An isoleucine on a helix near the C-terminus of the tellurite resistance protein TerB, from Cytophagales, lay at the centre of the site addressed by this 76-residue minibinder. Around it were methionines and a valine from a neighbouring helix, several charged side chains on its own helix, and a loop running to the end of the chain. All the structures and binding outcomes described here were predicted by computer, and none was measured.

Target sequence: MLDFQKKKQLGILVKIAMVDDEFADEERATIAKISSRYGATPQELEEIINSPTINESLAPMTMVEKMNFMMDCMLVILADNMVTSSEEYFARQIAGKLGFRQEVIAFLIENKEVERDQMRELMIPYLIPGH

Starting binder sequence: MSEKTLELIEDLRLLHLTKAYLARQMLKIVREGINSDGAEAELKQLLRQYGGVEREIPETIVAIVESQIEWIRRNQ

Modelled complex:
Amino acid sequence: MLDFQKKKQLGILVKIAMVDDEFADEERATIAKISSRYGATPQELEEIINSPTINESLAPMTMVEKMNFMMDCMLVILADNMVTSSEEYFARQIAGKLGFRQEVIAFLIENKEVERDQMRELMIPYLIPGH
Amino acid sequence: MSEKTLELIEDLRLLHLTKAYLARQMLKIVREGINSDGAEAELKQLLRQYGGVEREIPETIVAIVESQIEWIRRNQ
Repeated sequence: MLDFQKKKQLGILVKIAMVDDEFADEERATIAKISSRYGATPQELEEIINSPTINESLAPMTMVEKMNFMMDCMLVILADNMVTSSEEYFARQIAGKLGFRQEVIAFLIENKEVERDQMRELMIPYLIPGH
Repeated sequence: MSEKTLELIEDLRLLHLTKAYLARQMLKIVREGINSDGAEAELKQLLRQYGGVEREIPETIVAIVESQIEWIRRNQ
């Protein structure tokens, strides 16, 4: 069962996948895998997909939570190995809201094969520490 | 321990790595001896960021300890 913060995060991931009004099979499969890791039921995921969310504010996040969420955004964007300009632009807006330098998006795309624990260390130069 | 506590421990590790990174960047500029307006601005920004990380570290330690104490109480 999803907590409130994870529900909002999953909603944002769905919005990324649907930015070009197409919900590709690869993106749907990737979101299903991420939603399962978040503890979502299939019914909770379908509700989020079918219920447009207008107010997508996130509660304060730890450094690890920010890094993990940014990496999950990139998993969705890279699901079919094609990155659209709309997806990349949207990802940069999310990165900025999370406190990352926008260059992190290009870095994550170029280094998509790096293991998650190592990727978090490599993301440190891109994170702008703040309150 | 709980999953929350594991995440906080990783966050603390990354905060320490970030602090070390910021210190190295500042020292790099100092060692290069560059006397420019760009160097002054960059050092001030790095120092401000360093101070932010310094504030977060003790808060994270408290959060870890409180989370573990709660876990102990629930598992007695």

That isoleucine, target I124, was initially covered by L14, L17, T18 and Y21 from the binder's first helix. On the same helix, E10 and R13 formed salt bridges with target R120 and E121 respectively, E10 and D11 touched target V64, and L15 met target M63. From the second helix, Q49 and V53 rested against target P129. Each variant was made from the working design, meaning the best one so far, and compared with it.

With E56->F, in the binder's second helix, predicted binding was much weaker. The glutamate had made no consistent contact with the target, yet the phenylalanine variant could not be placed with confidence. The contacts did not explain the loss.

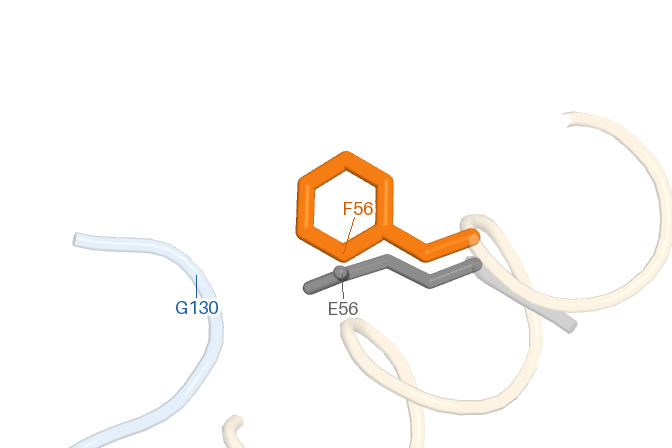
E56->F near target G130, with the old side chain in gray, the new one in orange and the target in blue. Each close-up shows one of several predicted models, with close polar atoms joined by dashes; the text counts only contacts that most of the models share.

E56->S left predicted affinity about where it was. Serine, like glutamate, found no lasting partner on the target. Elsewhere, binder E10 settled against target R120 and binder L14 lost touch with target I124. The starting sequence remained the working design.

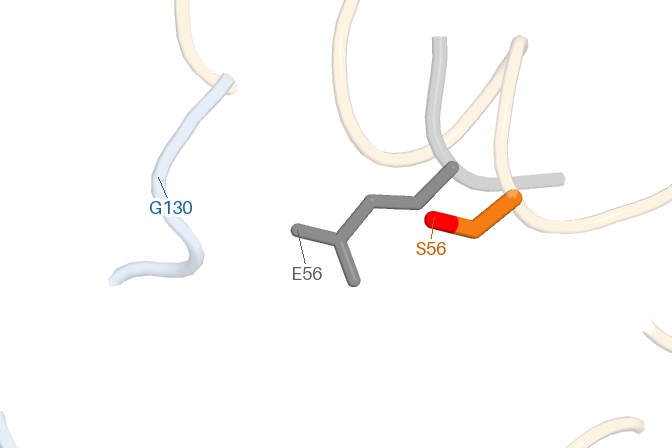
E56->S, shown with target G130.

Reversing the charge with E56->K was predicted to be harmless, though no improvement, and it was not kept. Lysine also made no steady contact, and the same changes appeared at binder E10 and L14. In this pose, the charge at position 56 seemed to matter little.

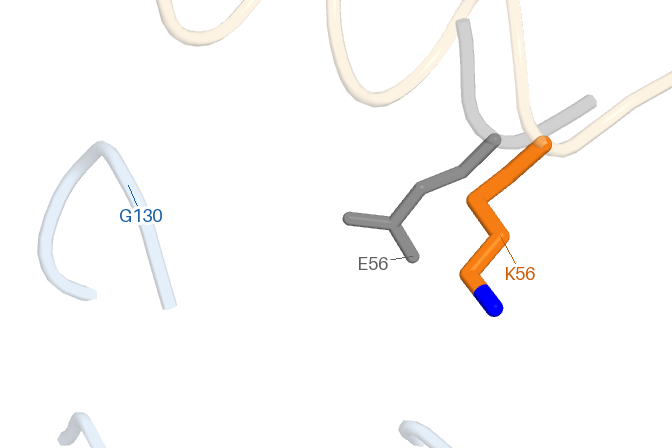
E56->K, shown with target G130.

T18->W, in the first helix, decreased predicted affinity sharply. Threonine had sat against target I124, whereas tryptophan left no reliable model of the complex. The indole was probably too large for a position so close to the target surface.

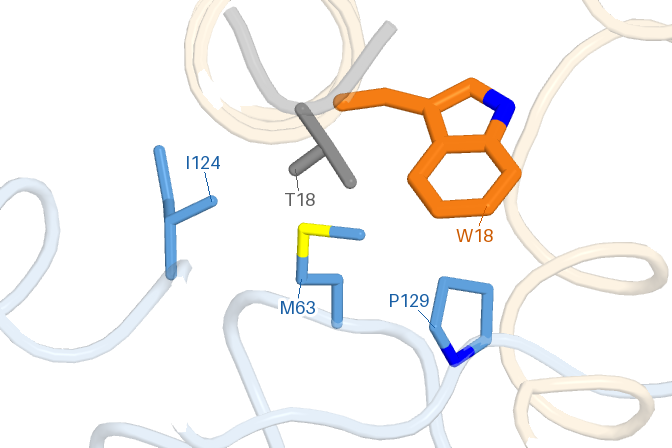
T18->W laid onto the earlier design's pose, with target M63, I124 and P129.

The substitution D11->Y was predicted to be very harmful. The short aspartate had lain against target V64, and with tyrosine the binder had no convincing placement. A ring might seem a good partner for valine, but this spot may have lacked room for one or favored the acid.

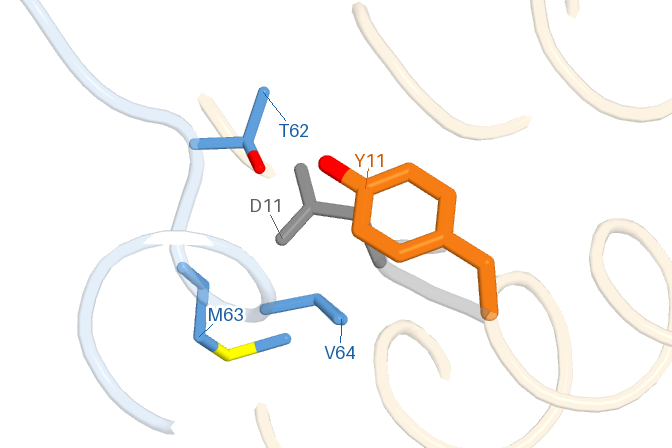
D11->Y beside target T62, M63 and V64.

L17->V made predicted binding much stronger, and this variant became the working design. Valine touched the same target residues as leucine, E121 and I124, but the binder as a whole shifted. Binder E10 left target V64 and R120 for D117, while binder D11 took over the salt bridge to R120. Binder L15 gained target V64, and binder Q49 came away from target P129. The shorter side chain plausibly let the first helix seat differently, so the benefit may have come from the rearrangement more than from valine's own contacts.

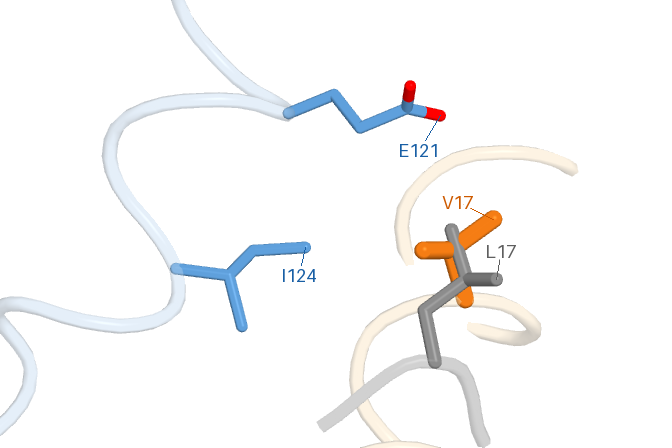
L17->V against target E121 and I124.

On this new background, D11->T greatly decreased predicted affinity. Threonine preserved the contact with target V64 but could not replace the salt bridge to target R120. Binder L14 also lost target I124, and binder E56 lost the hydrogen bonds that it made in the shifted pose to target T62 and the backbone of M63. This suggested that the charge pair helped hold both helices in position.

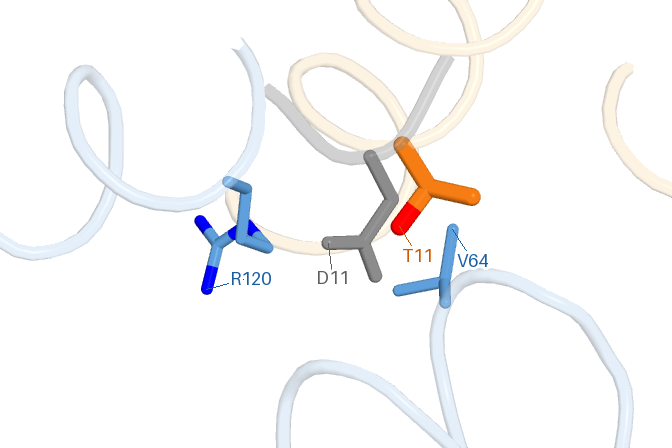
D11->T with target V64 and R120.

Predicted binding was far weaker with D11->K. Where aspartate had touched target V64 and paired with target R120, lysine would have brought a positive charge up to the arginine. No trustworthy pose emerged, consistent with repulsion replacing attraction.

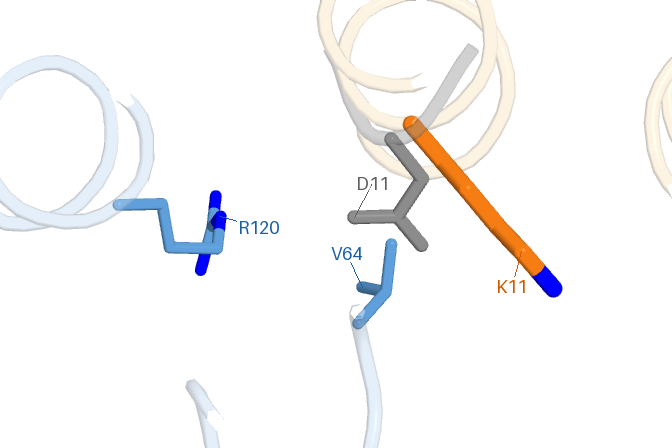
D11->K with target V64 and R120.

L14->K, in the middle of the first helix's binding face, caused a large drop in predicted affinity. Leucine had nestled among target M67, R120, E121 and I124, and the lysine variant had no well-defined position on the target. Although R120 and E121 end in charges, their aliphatic stems can line a hydrophobic hollow, where burying a lysine would likely be costly.

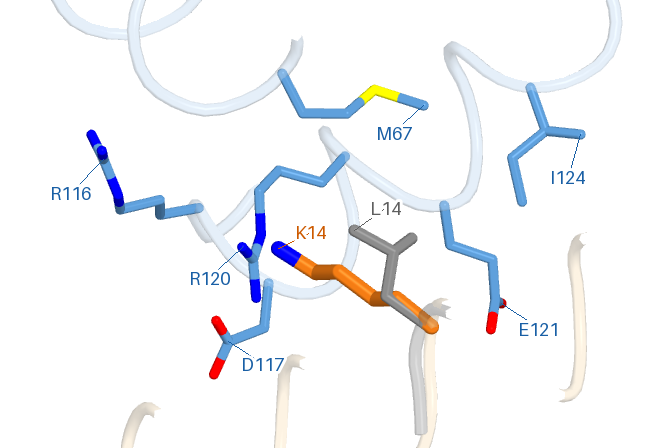
L14->K laid onto the earlier design's pose, among target M67, R116, D117, R120, E121 and I124.

The opposite charge, L14->D, was predicted to be severely harmful. Leucine's packing again gave way to an uncertain complex, despite target R120 being close by as a possible partner. Since neither charge was tolerated, the hollow appeared to need nonpolar surface.

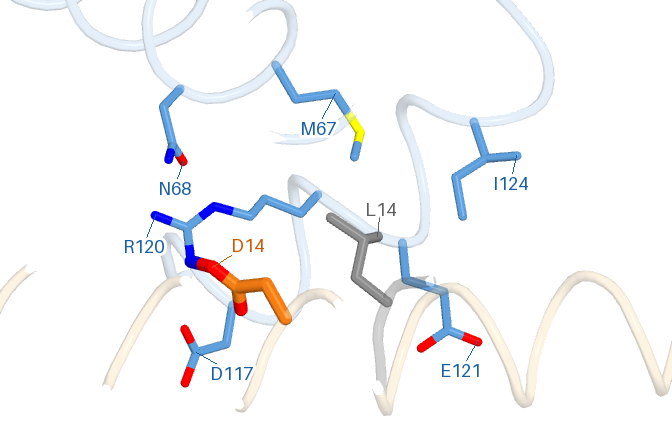
L14->D among target M67, N68, D117, R120, E121 and I124.

E10->R increased predicted affinity and was carried forward alongside V17. Since the shift in pose, the binder's glutamate had been lying against target D117, putting like charges together. Arginine kept that contact and formed a salt bridge with the aspartate. The likely gain was from turning a repulsion into an attraction.

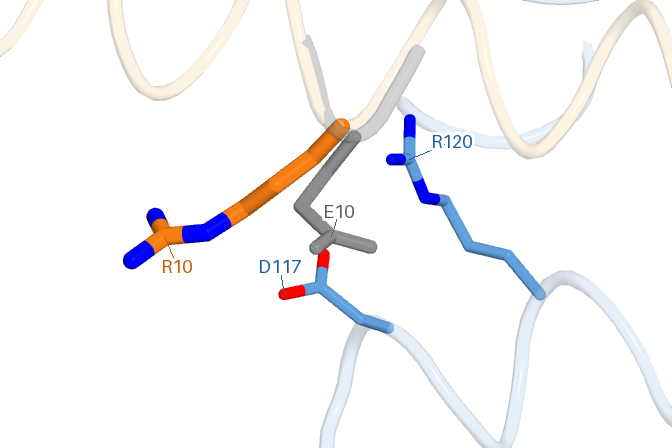
E10->R with target D117 and R120.

Further along the first helix, Y21->L weakened predicted binding. The tyrosine had spread across target I124, P125 and I128, while leucine reached only the isoleucines. Binder V53 also lost its contact with target M63. New contacts did not compensate: binder R13 lay against target E121, binder E42 met target P129, and binder Q25 hydrogen-bonded to the backbone of target G130. Aromatic rings stack well on proline, which may be why tyrosine was preferred.

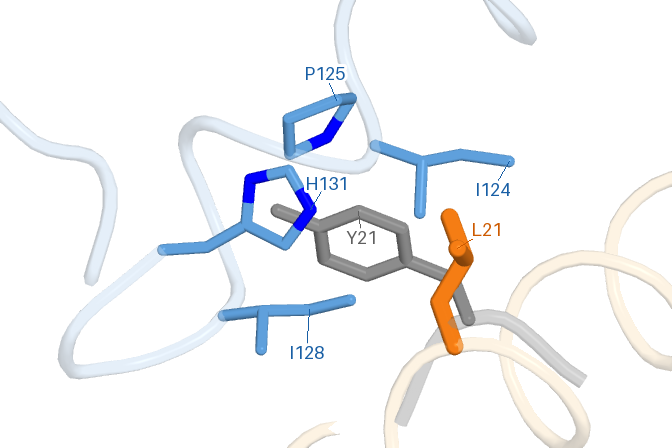
Y21->L with target I124, P125, I128 and H131.

T18->V was predicted to be helpful and joined the working design. Both side chains contacted target M63 and I124, and the only other change was that binder L14 no longer touched I124. Valine has nearly the shape of threonine, with a methyl in place of the hydroxyl. It probably suited these nonpolar neighbours better without demanding the room that tryptophan had needed.

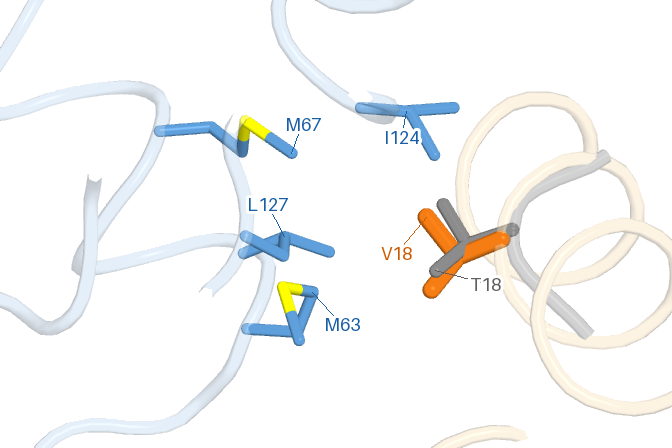
T18->V with target M63, M67, I124 and L127.

With L14->M, predicted affinity decreased, so leucine stayed. Methionine retained the contacts with target M67, R120 and E121 and extended to D117. Binder V18 also gained target M67, and binder Y21 gained a hydrogen bond to the backbone of target P125. These additions did not account for a loss. One possibility is that the flexible methionine cost more to order, or filled the hollow less snugly than branched leucine.

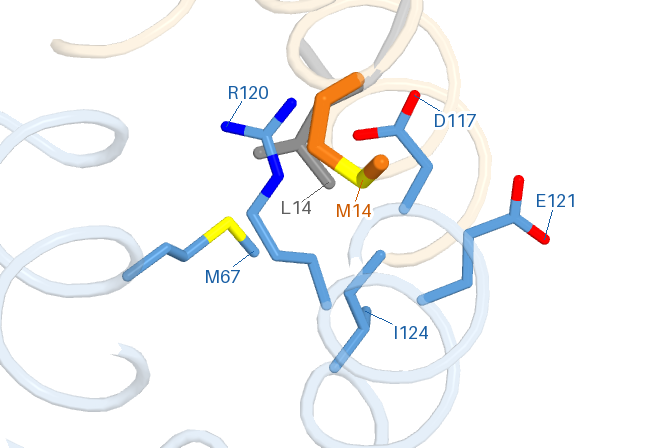
L14->M among target M67, D117, R120, E121 and I124.

In the second helix, V53->Y made predicted binding far weaker. Valine had leaned on target M63, and with tyrosine the complex could no longer be modelled confidently. Binder L15 and V18 also surrounded that methionine, so there was probably little space for a ring.

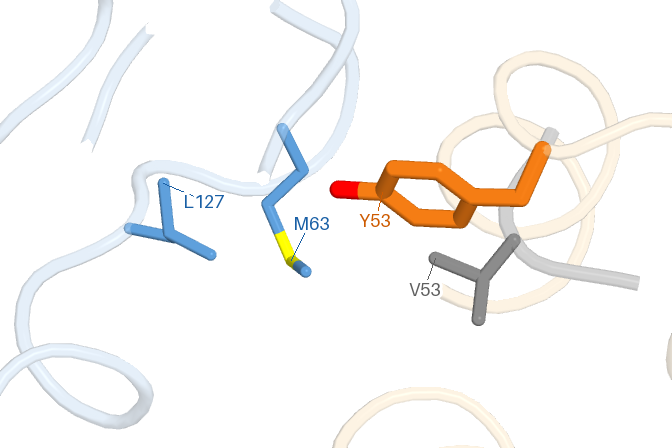
V53->Y with target M63 and L127.

E56->P brought a steep fall in predicted affinity. By now the glutamate lay against target T62 and M63, hydrogen-bonding to T62 and to the backbone of M63 and V64. The proline variant had no dependable pose. Proline cannot reproduce those bonds and tends to distort a helix, and either effect could have contributed.

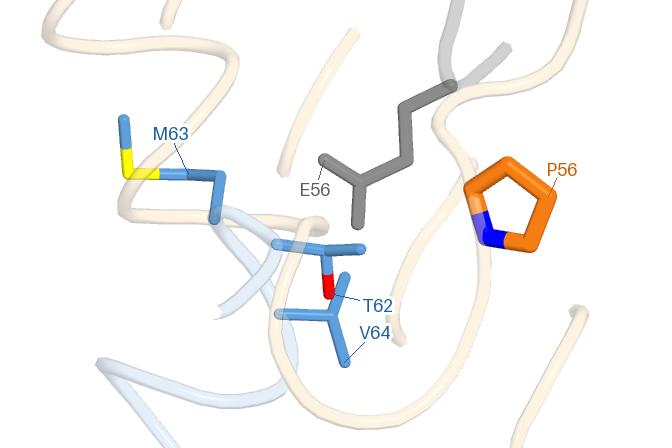
E56->P laid onto the earlier design's pose, with target T62, M63 and V64.

The best design overall carried L17->V, E10->R and T18->V. Its predicted binding was much stronger than that of the starting design, and its interface was modelled with confidence.

Final binder sequence: MSEKTLELIRDLRLLHVVKAYLARQMLKIVREGINSDGAEAELKQLLRQYGGVEREIPETIVAIVESQIEWIRRNQ

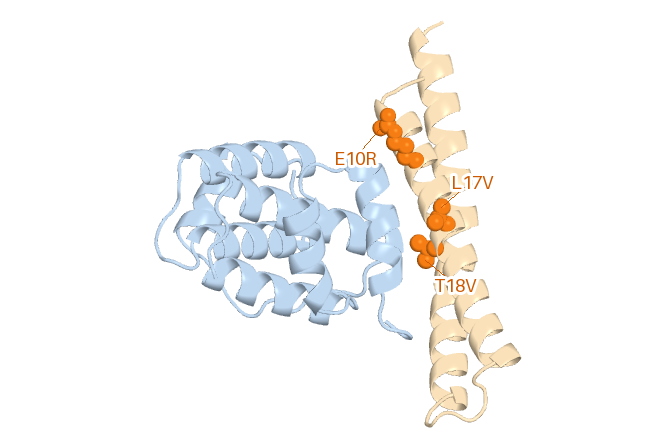
The whole final complex, with the target in pale blue, the binder in pale orange and the side chains that differ from the start as orange spheres.

Taken together, the predictions favored a compact nonpolar face over target M63, V64, M67 and I124. On the binder's first helix, that meant leucine at 14, valines at 17 and 18, and tyrosine at 21 reaching target P125, with L15 alongside. Around this core they favored complementary charges: arginine at binder 10 for target D117 and aspartate at binder 11 for target R120, accompanied by binder R13 paired with target E121.

On the second helix, the preferred design had a small hydrophobic residue at 53 against target M63 and a glutamate at 56 bonding to the target's T62 to V64 segment, a role it acquired only after the pose shifted. Binder E42, Q45, L46 and Q49 engaged the target's terminal loop from I128 to H131, though like R13 and L15 they were never varied. The predictions argued against aromatic bulk at binder positions 11, 18, 53 and 56, a charge or methionine at 14, loss of the acid at 11 or the ring at 21, an acid facing target D117, and proline at binder 56.